A nanobody on a SET domain protein, one substitution at a time

Let us start with the surface that the binder covers. It is built mostly from loops, with one short stretch of strand, and it mixes two characters: a greasy center of aromatic, proline and aliphatic side chains, and a more polar edge where charged residues sit close together. The target is a SET domain-containing protein from Spirurina, and the binder is a nanobody. SET domains are best known as protein methyltransferases.

Target sequence: MFVVNDREVREDHKTRALQTLPAFFEIKASKIPKAGLGVFAKIDIPVGLVFGPYQGILLCDSKKADQHGYSWEIRIAGKPSQFVDGSDPRYSNWMRYINSSRFEKEQNLIAFQYNGSVYYRVFRPISEGIELLVWYGNKYGESLGVLCASQRTKRPSIPIEKNPFIF

Starting nanobody sequence: EVQLAESGGGLVEPGGSLRLSCAASGRTFSINVMGWGRQAPGKQRELVATILNDGNAGYVDSVKGRFTISRDNAKNTVYLQMNSLKPEDTAVYYCNAVSFLSETEVEKSWGQGTQVTVSS

Backbone model:
Amino acid sequence: MFVVNDREVREDHKTRALQTLPAFFEIKASKIPKAGLGVFAKIDIPVGLVFGPYQGILLCDSKKADQHGYSWEIRIAGKPSQFVDGSDPRYSNWMRYINSSRFEKEQNLIAFQYNGSVYYRVFRPISEGIELLVWYGNKYGESLGVLCASQRTKRPSIPIEKNPFIF
Amino acid sequence: EVQLAESGGGLVEPGGSLRLSCAASGRTFSINVMGWGRQAPGKQRELVATILNDGNAGYVDSVKGRFTISRDNAKNTVYLQMNSLKPEDTAVYYCNAVSFLSETEVEKSWGQGTQVTVSS
């Protein structure tokens, strides 16, 4: 089991999010209408790989986070919720370019929270050339019923995993 | 520098079972992913199943519940148990070994393939 590390950021951090992209992915126009850029596999990607943490600016104001479509809620027992907001590519990583799936069949990544951070796990093999698309685990995906990529102003709450690296 | 030797293919009736095996040799210490792909005539190769060295396994939807991938890390061998076989499963099955060495370096090897034919 592997967490795939981000690439090292060079001198010019203005393109930080792009610079962190692992070499076996590429960023180009998404296959999802009106989604802008997306992340695509350049090689076959196995189930069980983990990417993360999702990087961004930590916010405590849900209204601010709800308006960007790049935020994940972080829940810590006994503390107010925080949000990791990846909207500014100067302070985020490549995972901000991973779009949400519109329906279950196209989803290949599951988001989860571990140790106060958000990670993505591959849950379906991703063939070379296929876009990376994230969604909830099966338990939480069922409650939504319908996915709409055009409504990206708020990301749903995600499950907390005690030990995401045990099979 | 990894060599892969597949076995276990053959002709089987619909509903039947086959077990594929693939042994890796050579520079195997860095392999962290093994798996199976398949290529039907006139189609692109597709992934079927993958397994990490920690045993985390995954399947494409079309085989989920029918196929089981497993590995023996000590022998650097991966297995694919294929049950409830359908004519649509007819393909050359290729073993795959991948070493994710870093975020910038991946080494991958494919075997020569073994034919699986599901026909009445």
């Amino acid at each position: 089991m592997f967490v795939v590390n981000d690439r090292e950021v060079r001198e010019d951090h203005k393109t930080r999010a792009l610079q962190t992209l692992p070499a076996f992915f590429e960023i180009k126009a998404s296959k999802i209408p009106k989604a802008g850029l997306g992340v695509f596999a350049k090689i076959d990607i196995p189930v069980g790989l983990v990417f993360g943490p999702y990087q961004g600016i930590l916010l405590c104001d849900s209204k601010k986070a709800d308006q960007h479509g790049y935020s994940w809620e972080i829940r810590i027992a006994g503390k107010p919720s925080q949000f990791v907001d990846g909207s500014d590519p100067r302070y985020s990583n490549w995972m901000r370019y991973i779009n949400s799936s519109r329906f279950e069949k196209e989803q290949n990544l599951i988001a989860f929270q571990y140790n106060g951070s958000v990670y993505y796990r591959v849950f379906r093999p991703i063939s070379e050339g296929i876009e990376l698309l994230v969604w909830y685990g099966n338990k939480y995906g069922e409650s939504l019923g319908v996915l709409c990529a055009s409504q990206r102003t708020k990301r749903p709450s995600i499950p907390i995993e005690k030990n995401p690296f045990i099979f | 520098e990894v060599q892969l030797a597949e076995s276990g293919g053959g002709l089987v009736e619909p509903g039947g079972s086959l077990r594929l095996s693939c042994a890796a040799s050579g520079r195997t210490f860095s392999i962290n992913v093994m798996g199976w792909g398949r290529q039907a005539p006139g189609k692109q190769r597709e992934l079927v199943a993958t397994i990490l060295n920690d045993g985390n396994a995954g399947y494409v939807d079309s085989v989920k519940g029918r196929f089981t991938i497993s590995r023996d890390n000590a022998k650097n061998t991966v297995y694919l148990q294929m049950n409830s076989l359908k004519p649509e499963d007819t393909a050359v099955y290729y073993c795959n070994a991948v070493s994710f060495l870093s975020e910038t370096e991946v080494e991958k090897s494919w075997g020569q393939g073994t034919q699986v034919t599901v026909s009445s």

Everything here is computed, not measured: the structures are models, and each verdict on binding is a prediction that rests on a score of the modeled interface.

In the starting model, the nanobody's F100, in CDR3, packs against the target's F24, I43, P46 and L49. Its neighbor V106 shares F24 and I43. From CDR2, L52 rests on the target's P46 and G48, while T50 touches P46 and hydrogen-bonds to the backbone of V47. At the polar edge, the binder's E103 and T104 meet the target's N5, D6, R7, P22 and A23. Each round changes the best design so far, which I call the parent.

The first round makes three substitutions together: Y59A in CDR2, and E103P and T104N in CDR3. In the parent, Y59 only grazes the target's P125. E103 lies against N5, D6, R7 and P22 and pairs backbone to backbone with A23, while T104 packs on R7 and A23. The trio ranks better than the parent, so all three changes carry forward. P103 keeps every one of E103's contacts, and N104 gains a hydrogen bond to R7 but leaves A23. One possible reason is that proline stiffens the loop in a shape that already fits, though this round cannot divide the credit.

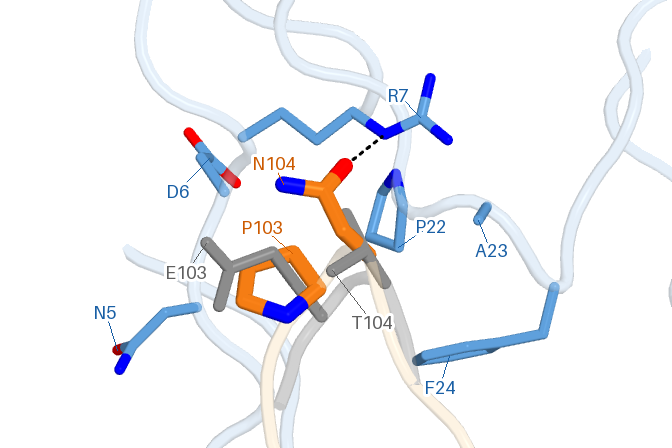
Close-up of E103P and T104N, with the old side chains in gray, the new ones in orange and the target's N5, D6, R7, P22, A23 and F24 in blue. The close-ups each come from a single predicted structure, whose polar contacts are dashed; the text goes by what most predictions agree on, which may be fewer bonds.

Next come N56R, A57G and F100L. N56 packs on the target's G48 and F167, A57 lightly meets V47, and F100 fills the greasy center. The calculation strongly disfavors this set, and the parent stays. The model no longer places the binder reliably, so there are no new contacts to read. Leucine lacks the flat ring of phenylalanine, which may matter at 100, but the three effects are not separated.

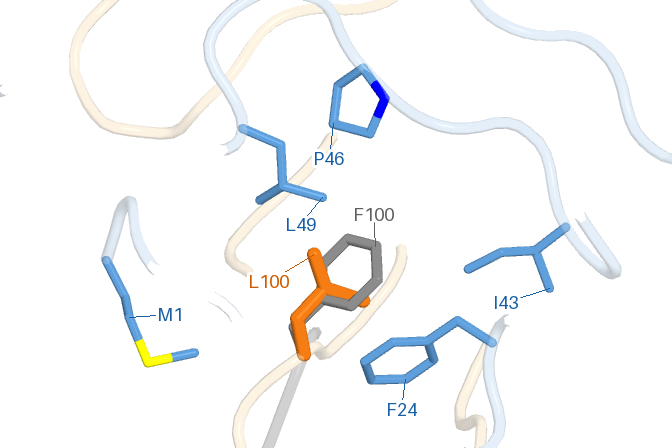
Close-up of F100L, with the target's M1, F24, I43, P46 and L49.

The following round combines G58L, A59D and N104F. G58 sits lightly beside the target's V47 and P125, A59 brushes P125, and N104 holds R7. This set is far inferior by the score and is dropped. Again there is no dependable placement. A bulky side chain where glycine sat is a plausible problem, but any of the three could be responsible.

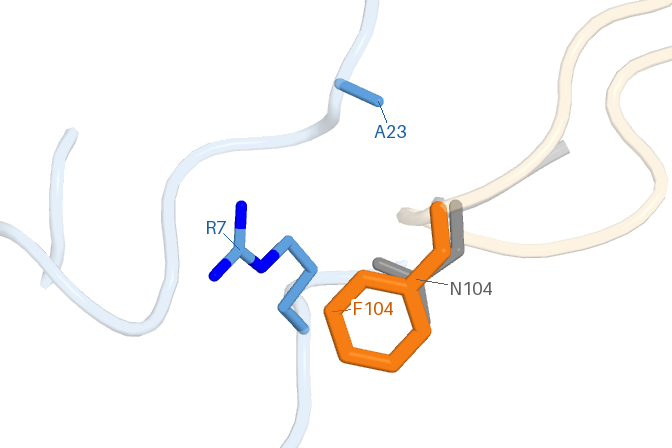
Close-up of N104F, with the target's R7 and A23.

Now a single substitution, S102D, in CDR3. S102 has only a glancing contact with the target's F24. The score hardly moves, and the parent is kept. D102 has the same glancing contact, which fits a side chain that has little to do with the target directly.

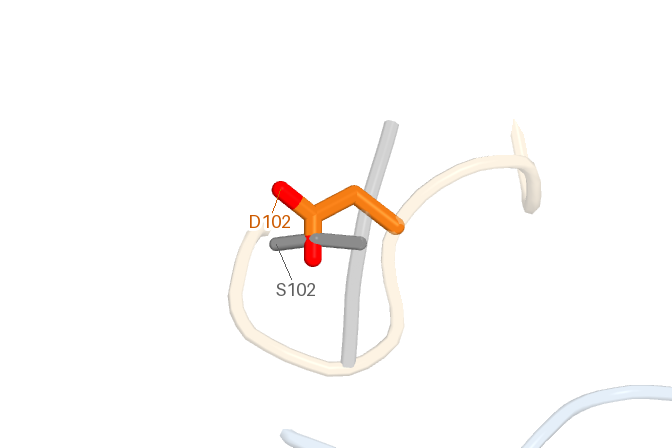
Close-up of S102D, with no target residue close enough to be drawn.

We move to CDR2 with D54A. D54 lies at the edge of the interface, lightly touching the target's M1 and F2. The result is a predicted loss, and D54 remains. A54 makes no lasting contact with the target, so the likely cost is the acidic, polar group that alanine lacks.

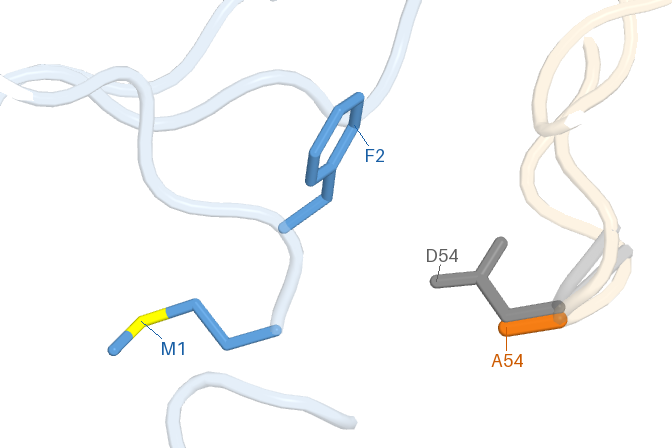
Close-up of D54A, with the target's M1 and F2.

Another triple follows: L52N, A57Y and F100W. L52 packs on the target's P46, G48 and L49, A57 grazes V47, and F100 sits among F24, I43, P46 and L49. The set ranks far worse and goes no further. The binder has no trustworthy position in the model. Asparagine is a polar replacement for a greasy side chain at 52, which may hurt, but the larger residues at 57 and 100 are equally open to suspicion.

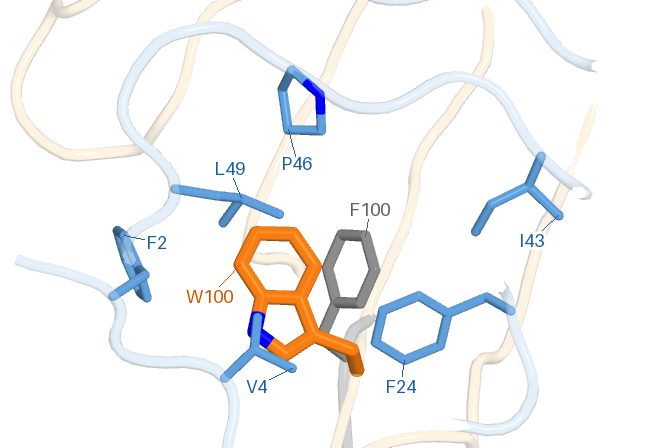
Close-up of F100W, the variant laid onto the earlier design's pose, with the target's F2, V4, F24, I43, P46 and L49.

Back at position 54, the substitution is D54G, again replacing an aspartate that lightly meets the target's M1 and F2. It is disfavored by the calculation, and the parent stands. G54, like A54, keeps no steady contact. Two different small residues give the same direction, which supports the idea that the aspartate side chain itself is useful.

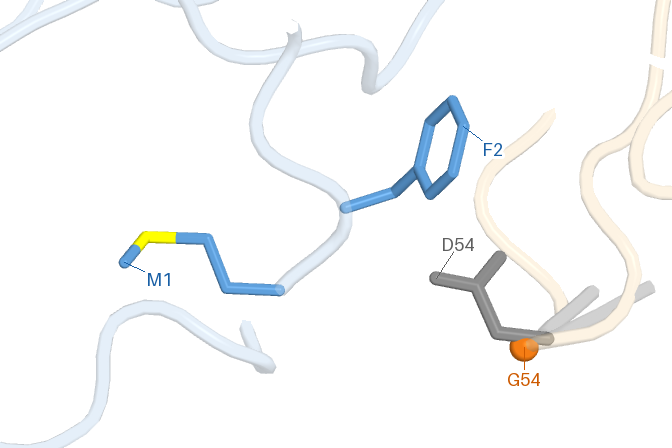
Close-up of D54G, with the target's M1 and F2.

T50R comes next. T50 is small and polar; it packs on the target's P46 and hydrogen-bonds to the backbone of V47. The predicted loss is large, and threonine stays. No reliable arrangement is left to inspect, but arginine is much longer and carries a charge, so it probably does not fit in threonine's space.

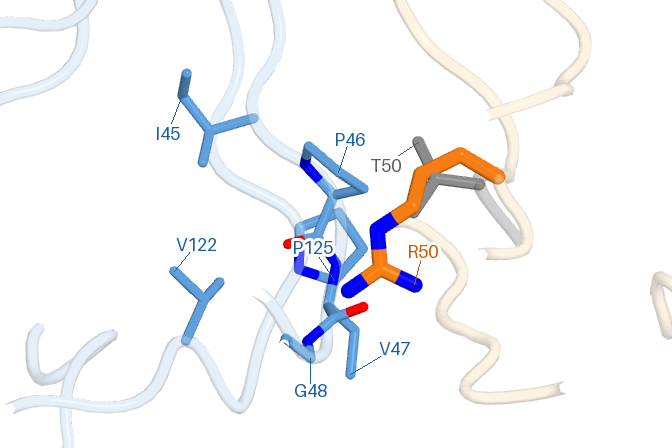
Close-up of T50R, the variant laid onto the earlier design's pose, with the target's I45, P46, V47, G48, V122 and P125.

At the greasy center, V106W swaps a modest side chain for the largest one. V106 packs on the target's F24 and I43. The variant is inferior by the score, and valine is retained. Yet W106 keeps both contacts and adds A23. More contact is evidently not enough here; fitting the bulk of tryptophan may cost more than it returns.

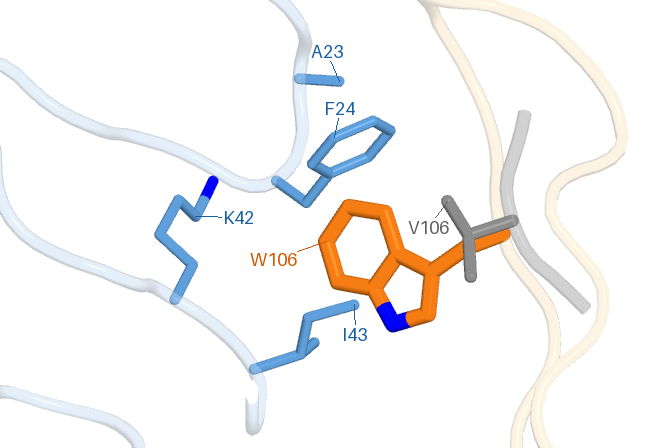
Close-up of V106W, with the target's A23, F24, K42 and I43.

In CDR1, the substitution is V33A. V33 packs on the target's P46. This one is favored by the calculation, so A33 joins the parent. A33 still packs on P46, and the smaller side chain perhaps eases crowding near that proline.

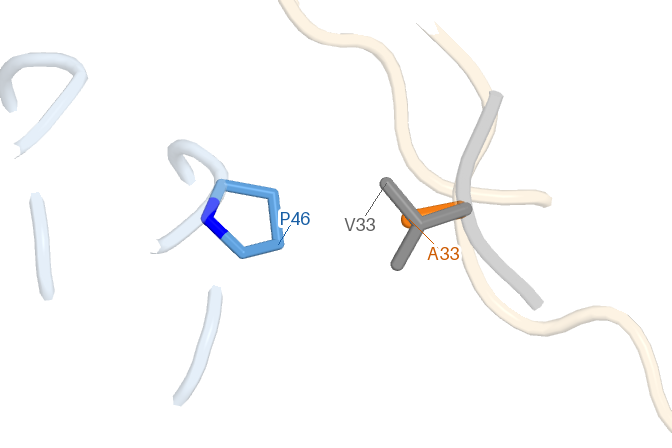
Close-up of V33A, with the target's P46.

N104T then puts the original threonine back at 104. N104 packs on the target's R7 and hydrogen-bonds to it. The two designs come out about level, and N104 is kept. T104 still packs on R7 but has no hydrogen bond to it, so that bond seems to add little to the prediction. It also hints that T104N was not the main source of the first round's gain, although the background now differs.

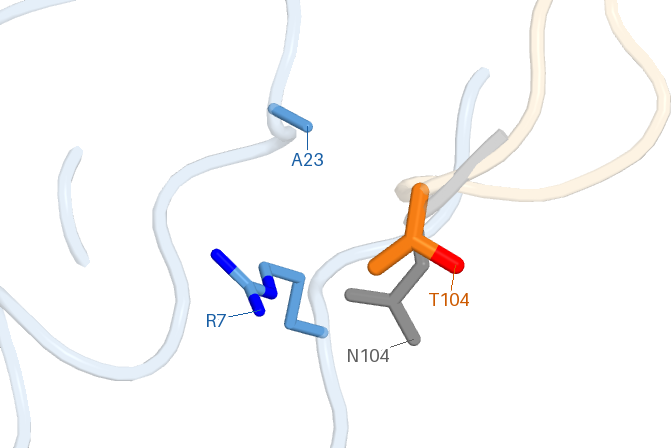
Close-up of N104T, with the target's R7 and A23.

G58A adds just one methyl group in CDR2, where G58 lies lightly against the target's V47 and P125. Even so, the variant ranks worse, and glycine stays. A58 packs more firmly on both residues, so contact is not what is missing. The spot may simply be too tight for extra bulk.

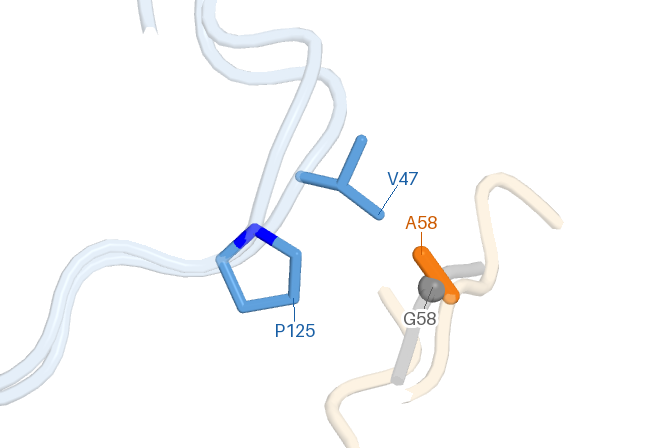
Close-up of G58A, with the target's V47 and P125.

The next set is L52G, F100I and S102N. In the current parent, L52 packs on the target's P46, V47, G48 and L49, F100 reaches F2 as well as F24, I43, P46 and L49, and S102 still just brushes F24. By the score this is a steep drop, and nothing is carried over. The model gives no stable docking. Two greasy side chains shrink at once, a likely reason, though their shares cannot be told apart.

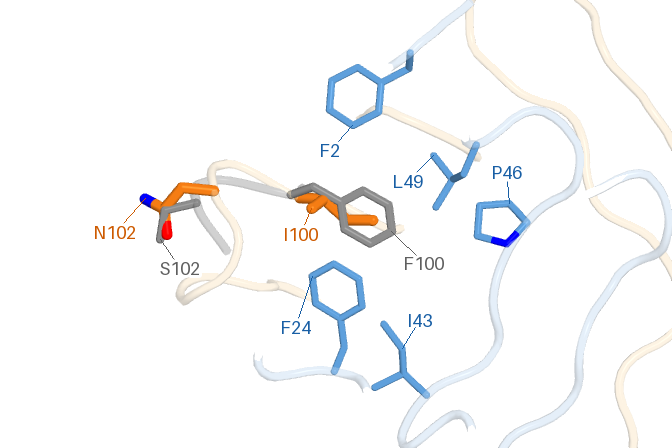
Close-up of F100I and S102N, with the target's F2, F24, I43, P46 and L49.

T50D, D54A and G58N now arrive together. T50 holds the target's P46 and the backbone of V47, D54 hydrogen-bonds to the backbone of M1, and G58 sits by V47 and P125. The calculation firmly disfavors the trio, and the parent is unchanged. No settled contacts remain. D54A alone was already a predicted loss, but this fall is larger, so a charge at 50 or added bulk at 58 may contribute.

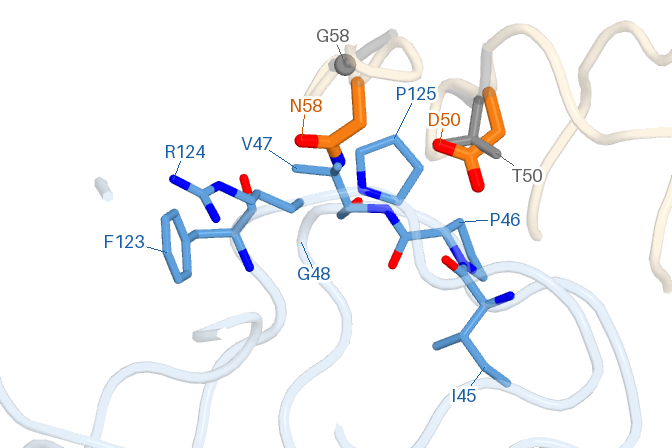
Close-up of T50D and G58N, the variant laid onto the earlier design's pose, with the target's I45, P46, V47, G48, F123, R124 and P125.

L52F tests position 52 by itself, exchanging one greasy side chain for another. L52 packs on the target's P46, V47, G48 and L49. The variant ranks far worse, and leucine remains. With no dependable placement to examine, the best guess is size: the phenylalanine ring is bulkier than the space leucine occupies.

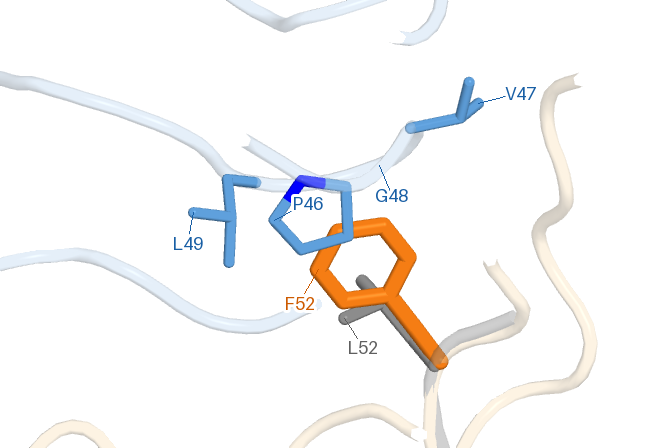
Close-up of L52F, the variant laid onto the earlier design's pose, with the target's P46, V47, G48 and L49.

G58K places a long, charged side chain where glycine lightly meets the target's V47 and P125. It is a large predicted loss, and G58 is kept. Here the whole binder shifts: K58 grazes the target's L147, C148 and S150, while A33 leaves P46, L52 leaves V47 and F100 leaves F2. Lysine's length probably cannot be accommodated in the original arrangement.

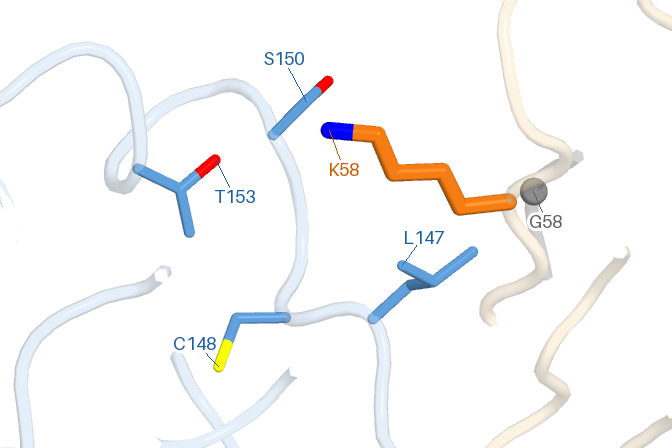
Close-up of G58K, the old binder laid onto the new pose, with the target's L147, C148, S150 and T153.

S102D returns, this time in a parent that carries A33. As before, S102 merely skims the target's F24. Now the substitution is superior by the score, and D102 is adopted. Its own contact is no different. Elsewhere F100 gains I45 and V106 gains A23, while A33 loses P46 and L52 loses V47. These mixed shifts do not clearly explain the gain, and the earlier level result advises caution.

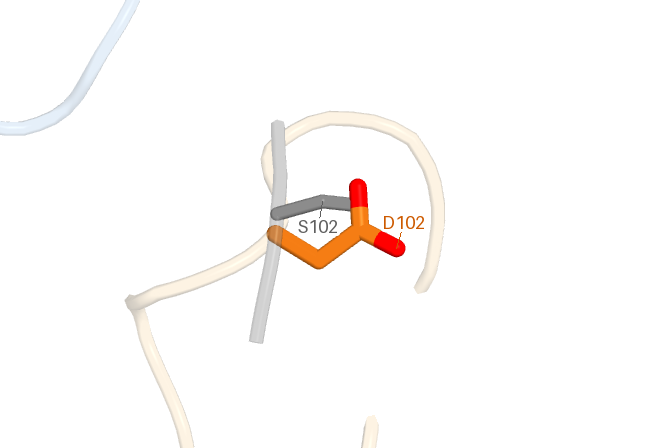
Close-up of S102D in the later parent, with no target residue close enough to be drawn.

That design is the overall best, and it ranks far better than the starting nanobody. It carries V33A, Y59A, S102D, E103P and T104N.

Final nanobody sequence: EVQLAESGGGLVEPGGSLRLSCAASGRTFSINAMGWGRQAPGKQRELVATILNDGNAGAVDSVKGRFTISRDNAKNTVYLQMNSLKPEDTAVYYCNAVSFLDPNEVEKSWGQGTQVTVSS

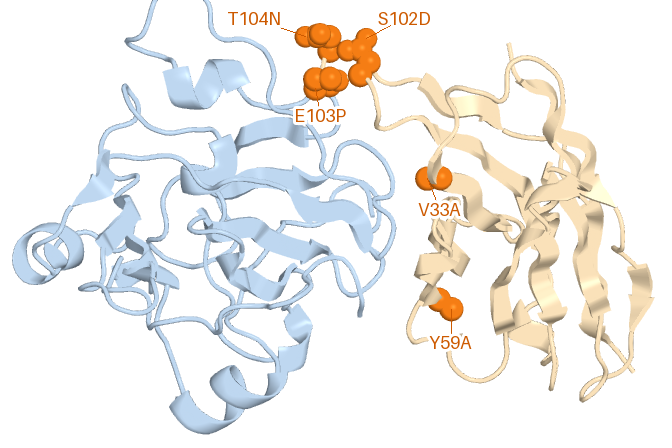
The whole final complex, with the target in pale blue, the binder in pale orange and the side chains that differ from the start as orange spheres.

So what does this target want from a binder, as far as the predictions go? They favor a greasy core that fits closely. F100 sits among the target's F24, I43, I45, P46 and L49, and every set that replaced it fell sharply, though never with F100 changed alone. Leucine at 52 suits P46, G48 and L49; phenylalanine there fails by itself, and asparagine and glycine fail in company. Valine at 106 is preferred to tryptophan.

Around that core, small residues do well. Threonine at 50 suits the P46 and V47 region, where arginine is strongly disfavored. Glycine at 58 should stay, since even alanine costs something. Alanine at 33 is better than valine. At the edge near M1 and F2, keep the aspartate at 54.

Along the polar rim by N5, D6 and R7, proline at 103 is a reasonable choice, but its gain came with two other changes. Position 104 accepts threonine or asparagine about equally. Aspartate at 102 helps only in the later background, for reasons the contacts leave open. Above all, avoid adding bulk or charge to the tight CDR2 positions, and do not assume that more contact means a better predicted binder.